# Design review: a minibinder for Methanobacterium subterraneum protein adenylyltransferase

Target sequence: MKREIREQVEKFLEKQDAVVLSYLFGSVAQQRAGKLSDVDLAVYLDETLNSYEKFDLELGLLSDLGDIIGTDRVDLVVMNDAPISLNFEVINANHPLFIRDKDL

Starting binder: MSEEEYEELVEEVKRLVEEVLEGRSLPSIEYVERRLDELDRVVEEDEEFEFYRDILKRLLDYLRRKSRAEREEEEAEEAEEEASQ

The two are predicted to dock like this:
């Protein structure tokens, strides 16, 4: 992913109050992406959101991220509901896009 | 739209969203477009109505993006087949 597009994605995610963490993963993060490769993103959302609120936000994020990145090939993993094996892959790729700095 | 037709529409939209959330199936673009068109004809303001209308709009955009991505993949596969001759 181009540096200026990454910066726009990071700024966008910072403005989304319900987004706590975000990662890039998959072939794009590993610099193995071809023309047909998806841009794989993961987000951890505010735990107070119910299923409908998470779904609505997921769809909105996909739409806006597609516009920013300039592709319809964006996949978004909502880590709150994802299998532990997938979340482990996301963390091991270790390409954070945004980490909200909240007081513990 | 009659009160009965409105109530049936709202219940149908709720079921549609529930089915997508449960991962059972994705609706067609045309189906979602028709539901949104029907919802846009409702003149009453209702928070529940607005919530489901907004979800459907976002779902429609998702479906359209997915459809474009699938077409692009098909075109690339066809080009690879032609190039391999």
């Amino acid at each position: 992913m181009k540096r200026e597009i990454r910066e726009q994605v990071e700024k966008f995610l910072e403005k989304q109050d319900a987004v706590v963490l975000s990662y890039l993963f998959g072939s794009v993060a590993q610099q193995r992406a071809g023309k047909l490769s998806d841009v794989d993103l993961a987000v951890y959302l505010d735990e107070t959101l119910n299923s409908y609120e998470k779904f609505d936000l997921e769809l909105g994020l996909l739409s806006d991220l597609g516009d920013i990145i300039g592709t319809d090939r964006v996949d978004l993993v909502v880590m709150n509901d994802a299998p532990i094996s997938l979340n482990f892959e996301v963390i091991n790729a270790n390409h954070p896009l945004f980490i909200r700095d909240k007081d513990l | 739209m009659s009160e009965e037709e409105y109530e049936e529409l709202v219940e149908e939209v709720k079921r549609l969203v529930e089915e997508v959330l449960e991962g059972r199936s994705l609706p067609s673009i045309e189906y979602v477009e028709r539901r949104l068109d029907e919802l846009d004809r409702v003149v009453e303001e209702d928070e529940e109505f607005e919530f489901y209308r907004d979800i459907l709009k976002r779902l429609l955009d998702y479906l359209r993006r997915k459809s474009r991505a699938e077409r692009e993949e098909e075109e690339a596969e066809e080009a690879e087949e032609e190039a391999s001759q």

Every structure here is modelled, and every verdict on binding is a prediction drawn from those models, not a measurement.

## Step 1: Glu18→Asp

With Glu18→Asp, the design ranks far better and becomes the incumbent. Glu18, in the binder's first helix, only grazes target Tyr52, whereas aspartate lies against it and forms a hydrogen bond. Binder Leu21 also gains contact with target Ser51. The charge is unchanged, so the shorter side chain probably places its carboxylate better.

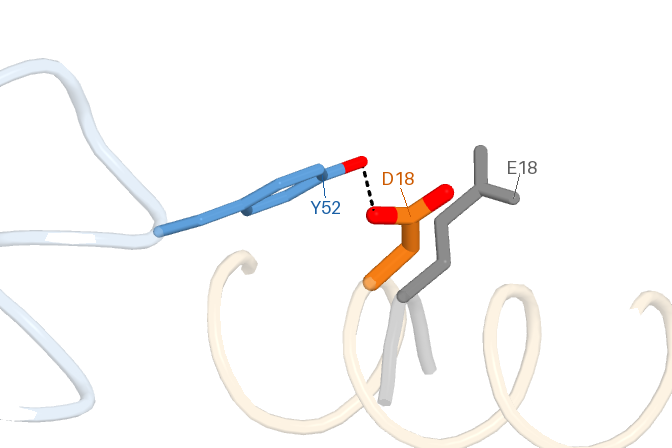
Glu18→Asp beside target Tyr52, with the old side chain gray, the new one orange and the target blue. Throughout, dashed lines are the polar contacts of just the one model drawn; the text counts only contacts that most of the models share.

## Step 2: Asp18→Val/Tyr62→Leu

The predicted effect of Asp18→Val/Tyr62→Leu is strongly negative, and the incumbent stays. The variant has no reliable placement on the target. Valine cannot keep the hydrogen bond to target Tyr52, and leucine, in the third helix, may fall short of target Leu59 and Leu62. Either loss could be responsible.

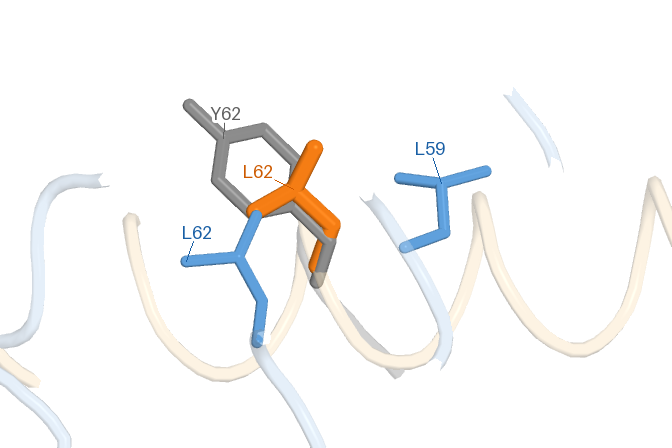
Tyr62→Leu, overlaid on the incumbent's pose, with target Leu59 and Leu62.

## Step 3: Arg68→Phe/Glu73→Asp

Arg68→Phe/Glu73→Asp ranks far worse and is dropped. Its position on the target is uncertain. In the incumbent, these third-helix residues form salt bridges with target Asp72 and Arg73, respectively. Phenylalanine removes the charge needed for the first, and the shorter aspartate may strain the second.

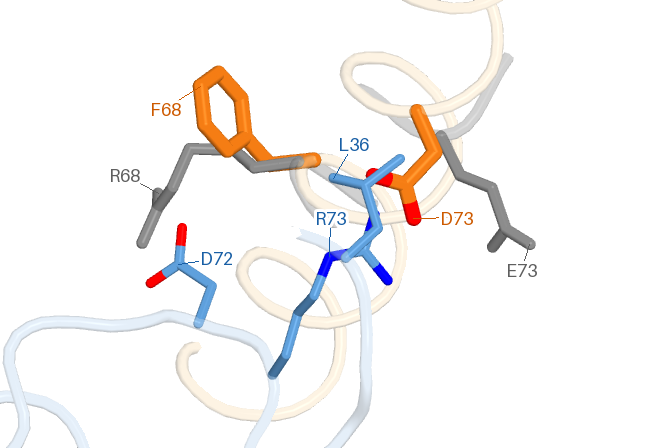
Arg68→Phe/Glu73→Asp, superimposed on the incumbent's pose, with target Leu36, Asp72 and Arg73.

## Step 4: Asp18→Thr/Ile55→Leu/Glu72→Arg

Under Asp18→Thr/Ile55→Leu/Glu72→Arg, the modelled interface deteriorates sharply, so none is kept. No dependable complex emerges to separate the causes. The replacements alter the hydrogen-bond partner of target Tyr52, reshape a third-helix side chain resting on target Phe55 and Asp56, and reverse a charge facing target Arg73.

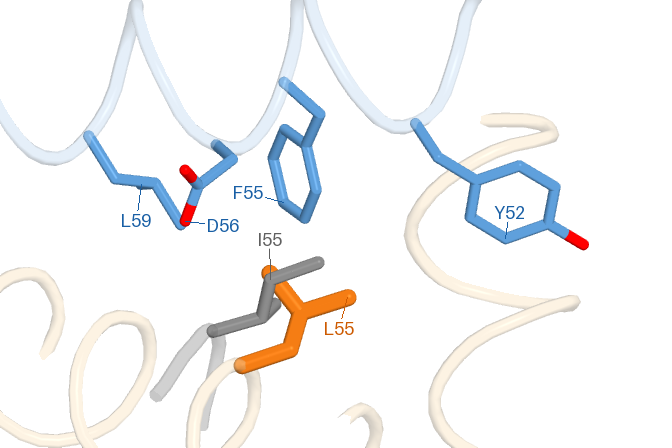
Ile55→Leu with target Tyr52, Phe55, Asp56 and Leu59.

## Step 5: Glu72→Arg

With Glu72→Arg alone, the binder is predicted to bind much more weakly, and glutamate stays. Glu72 touches target Leu36 and pairs with target Arg73, both in loops. Arginine trades these contacts for a salt bridge to target Asp72, while binder Leu21 and Ala69 lose their packing against target Ser51 and Arg73, respectively. The new bridge apparently cannot offset placing a positive charge near Arg73.

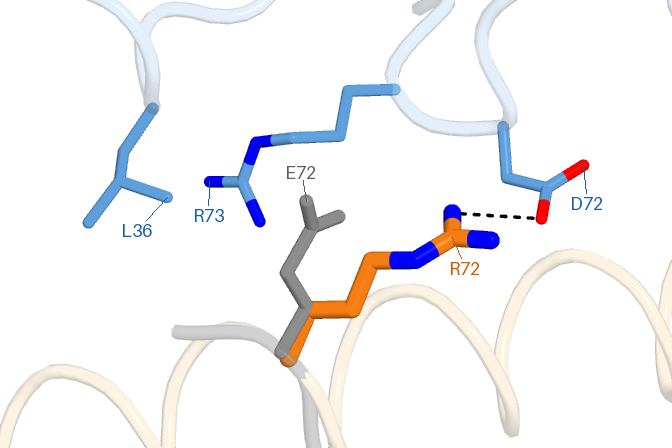
Glu72→Arg with target Leu36, Asp72 and Arg73.

## Step 6: Arg65→Lys/Ala69→Glu

Arg65→Lys/Ala69→Glu has a large negative predicted effect and is set aside, its binding geometry unresolved. In the incumbent's third helix, Arg65 bridges target Asp67 and Asp72 and hydrogen-bonds to the backbone of target Ser63. Lysine keeps the charge but lacks the broad guanidinium group that can serve several partners. Binder Ala69 sits against target Asp72 and Arg73, where glutamate may be crowded or repelled by the aspartate.

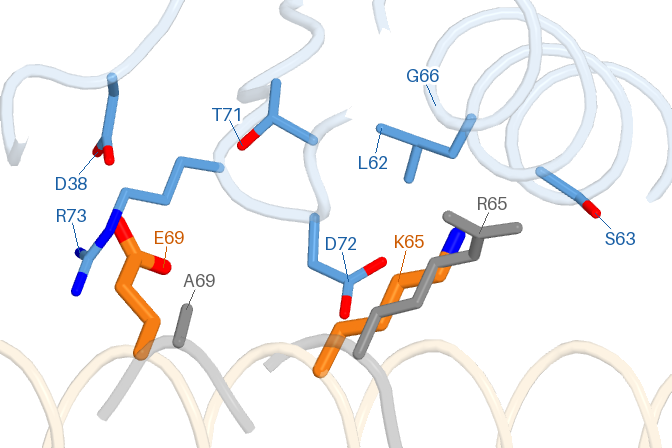
Arg65→Lys/Ala69→Glu with target residues including Ser63, Gly66, Asp72 and Arg73.

## Step 7: Asp54→Arg/Tyr62→Arg

The modelled interface improves with Asp54→Arg/Tyr62→Arg, and both enter the incumbent. In the third helix, Asp54 has no consistent partner, but Arg54 forms a salt bridge with target Asp56. Arg62 preserves tyrosine's contacts with target Leu59 and Leu62, adding a hydrogen bond to the target's Val74 backbone and a salt bridge to its Asp75. Arginine seems suited to a hydrophobic patch with an acidic rim, although neither replacement is tested alone.

Elsewhere, binder Phe51 gains contact with target Asp56, and binder Arg58 reaches that residue's backbone and target Gly60. Binder Leu21 loses touch with target Ser51.

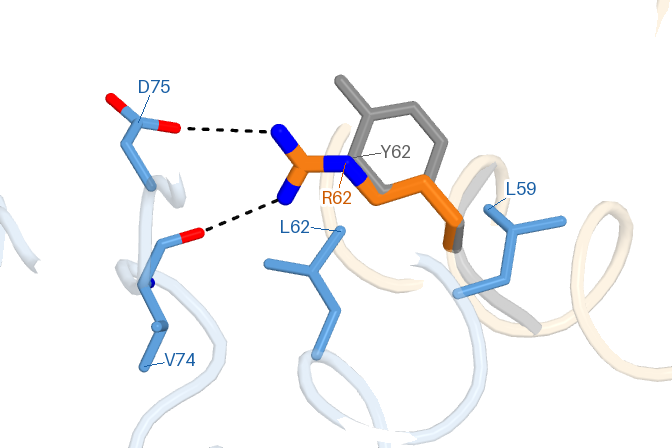
Tyr62→Arg with target Leu59, Leu62, Val74 and Asp75.

## Step 8: Phe51→Glu

Phe51→Glu ranks far worse, leaving the incumbent unchanged. The third-helix phenylalanine rests against target Tyr52 and Asp56, while glutamate merely brushes the tyrosine. Lost aromatic packing and an added acid near Asp56 are both plausible costs.

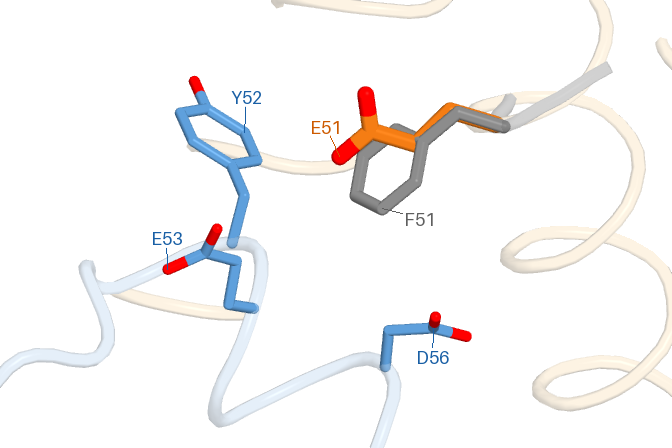
Phe51→Glu with target Tyr52, Glu53 and Asp56.

## Step 9: Leu21→Asn/Leu59→Asn

The Leu21→Asn/Leu59→Asn variant is predicted to bind far more weakly and is discarded. It finds no convincing fit. Binder Leu21 covers target Tyr52 and Phe55, a role that probably suits polar asparagine poorly. Binder Leu59, in the third helix, hardly meets the target and may instead support the binder's fold.

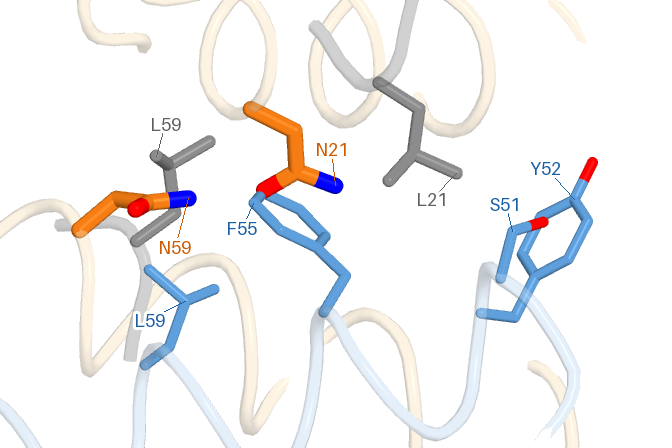
Leu21→Asn/Leu59→Asn, overlaid on the incumbent's pose, with target Ser51, Tyr52, Phe55 and Leu59.

## Step 10: Glu73→Ala

Glu73→Ala leaves the ranking essentially unchanged and is not adopted. The salt bridge to target Arg73 disappears, and alanine only skims that residue and target Leu36. This bridge appears dispensable, perhaps because binder Glu72 can pair with the same arginine.

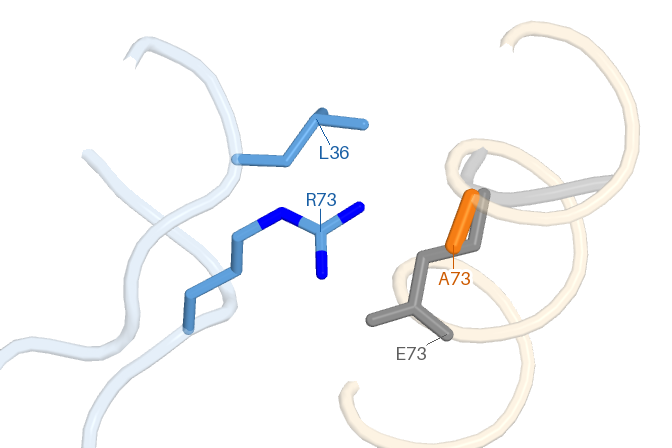
Glu73→Ala with target Leu36 and Arg73.

## Step 11: Asp18→Thr/Arg54→Val/Arg68→Trp

For Asp18→Thr/Arg54→Val/Arg68→Trp, the predicted effect is strongly negative, and the incumbent stands. The variant cannot be placed reliably. It removes the charges paired with target Asp56 and Asp72 and changes the hydrogen-bond partner of target Tyr52, so the cost cannot be assigned to one replacement.

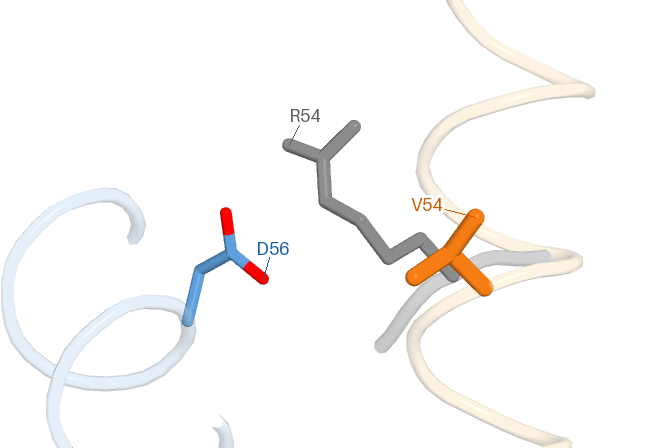
Arg54→Val, superimposed on the incumbent's pose, with target Asp56.

## Step 12: Arg58→Leu

Arg58→Leu makes the modelled interface deteriorate severely and is rejected. No clear binding arrangement remains. From the third helix, Arg58 engages both the carboxylate and backbone of target Asp56 and lies along target Leu59 and Gly60. Leucine offers hydrophobic surface but neither polar interaction, which probably explains the decline.

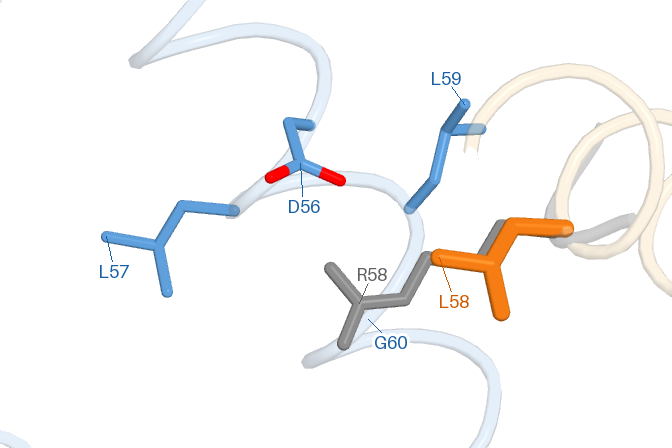
Arg58→Leu, overlaid on the incumbent's pose, with target Asp56, Leu57, Leu59 and Gly60.

## Step 13: Arg58→His

Arg58→His ranks far worse, so arginine stays. The complex is again poorly defined. Histidine can form hydrogen bonds but is shorter and mostly neutral, suggesting that engaging target Asp56 takes reach and charge as well as polarity.

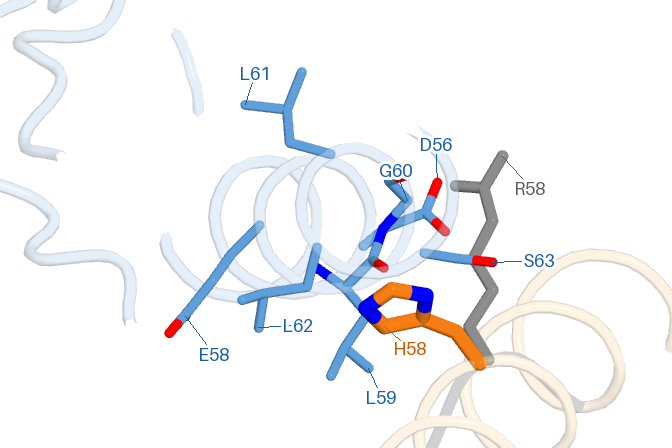
Arg58→His, set on the incumbent's pose, with target residues including Asp56, Leu59 and Gly60.

## Step 14: Arg58→Ala/Arg65→Asn

With Arg58→Ala/Arg65→Asn, the design is predicted to bind much more weakly, and neither is retained. There is no trustworthy pose, but these short, neutral side chains cannot reproduce the salt bridges to target Asp56, Asp67 and Asp72. The preceding steps suggest that losing binder Arg58 could be enough by itself.

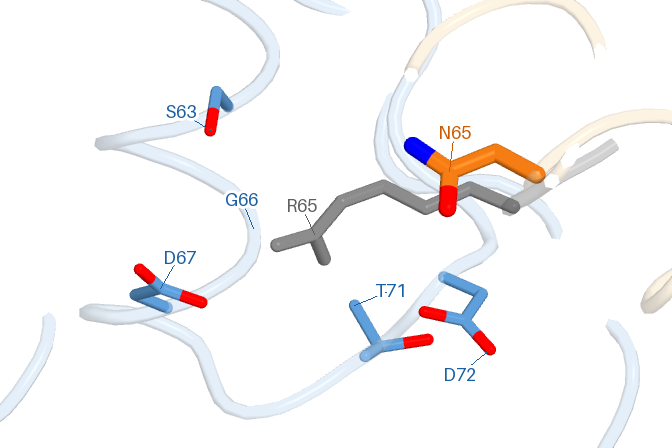
Arg65→Asn, overlaid on the incumbent's pose, with target Ser63, Gly66, Asp67, Thr71 and Asp72.

## Step 15: Leu59→Gly

Leu59→Gly has a strongly negative predicted effect and is dropped, with no settled placement on the target. Binder Leu59 makes only glancing contact with target Leu59, so the contacts do not explain this result. Glycine may destabilize the helix or leave a cavity within the binder.

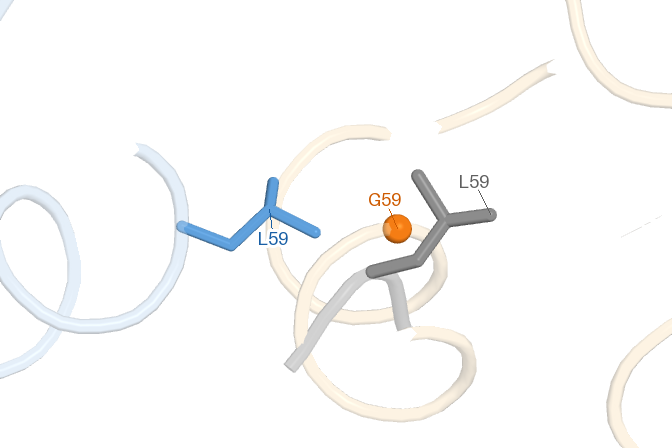
Binder Leu59→Gly, superimposed on the incumbent's pose, with target Leu59.

## Step 16: Phe51→Leu/Tyr52→Glu/Arg65→Leu

The modelled interface deteriorates greatly with Phe51→Leu/Tyr52→Glu/Arg65→Leu, and the incumbent holds. The variant's orientation is uncertain. It lacks the aromatic rings that meet target Tyr52 and the arginine that links target Ser63, Asp67 and Asp72, and any of these losses could contribute.

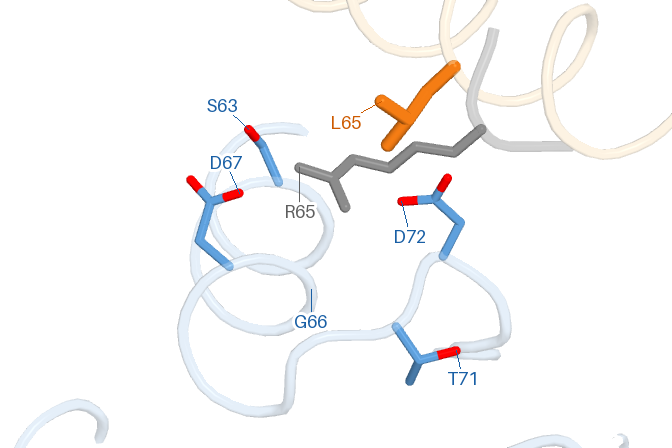
Arg65→Leu with target Ser63, Gly66, Asp67, Thr71 and Asp72.

## Step 17: Asp18→Tyr/Leu21→Met/Glu73→Ser

The Asp18→Tyr/Leu21→Met/Glu73→Ser variant is predicted to bind more tightly and becomes the incumbent. Tyr18 gives up the hydrogen bond to target Tyr52 and scarcely contacts it, so that bond is not essential in this combination. Met21 keeps contact with target Tyr52 and Phe55 and adds target Ser51. Ser73 replaces the salt bridge to target Arg73 with a hydrogen bond. Methionine's flexible reach may help, but its contribution is not isolated.

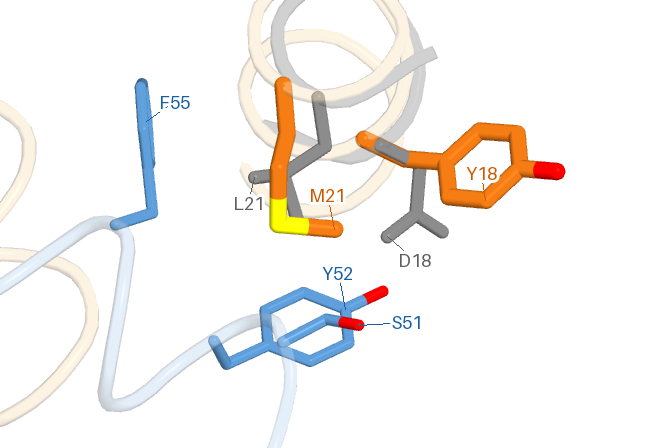
Asp18→Tyr/Leu21→Met with target Ser51, Tyr52 and Phe55.

## The resulting design

The best design overall carries Glu18→Tyr/Leu21→Met/Asp54→Arg/Tyr62→Arg/Glu73→Ser. It ranks far better than the start, and its interface is predicted with confidence.

Final binder: MSEEEYEELVEEVKRLVYEVMEGRSLPSIEYVERRLDELDRVVEEDEEFEFYRRILKRLLDRLRRKSRAERESEEAEEAEEEASQ

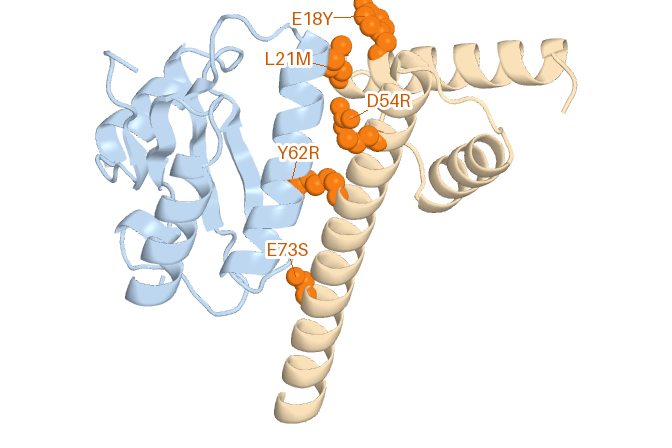
The final complex, with the target pale blue, the binder pale orange and side chains that differ from the start as orange spheres.

## What this target wants from a binder

The predictions favor hydrophobic cover over target Tyr52 and Phe55, supplied by binder Val17, Val20, Met21, Phe51 and Ile55. Phe51 has the most direct evidence, while the valines are untested.

Along the third helix, they favor arginines facing the target's acids: binder 54 and 58 toward Asp56, 62 toward Asp75, 65 toward Asp67 and Asp72, and 68 toward Asp72. Only Arg58 is tested alone, and neither leucine nor histidine substitutes for it. Near target Arg73 the preference reverses, with glutamate favored at binder 72.

Binder 73 is more permissive, accepting alanine or, in combination, serine. At binder 18, aspartate ranks far better than glutamate, yet tyrosine is accommodated in the best design. The predictions argue against an acid at binder 51, a positive charge at 72, shorter neutral residues at 58 and glycine at 59, a position that appears to matter despite hardly meeting the target.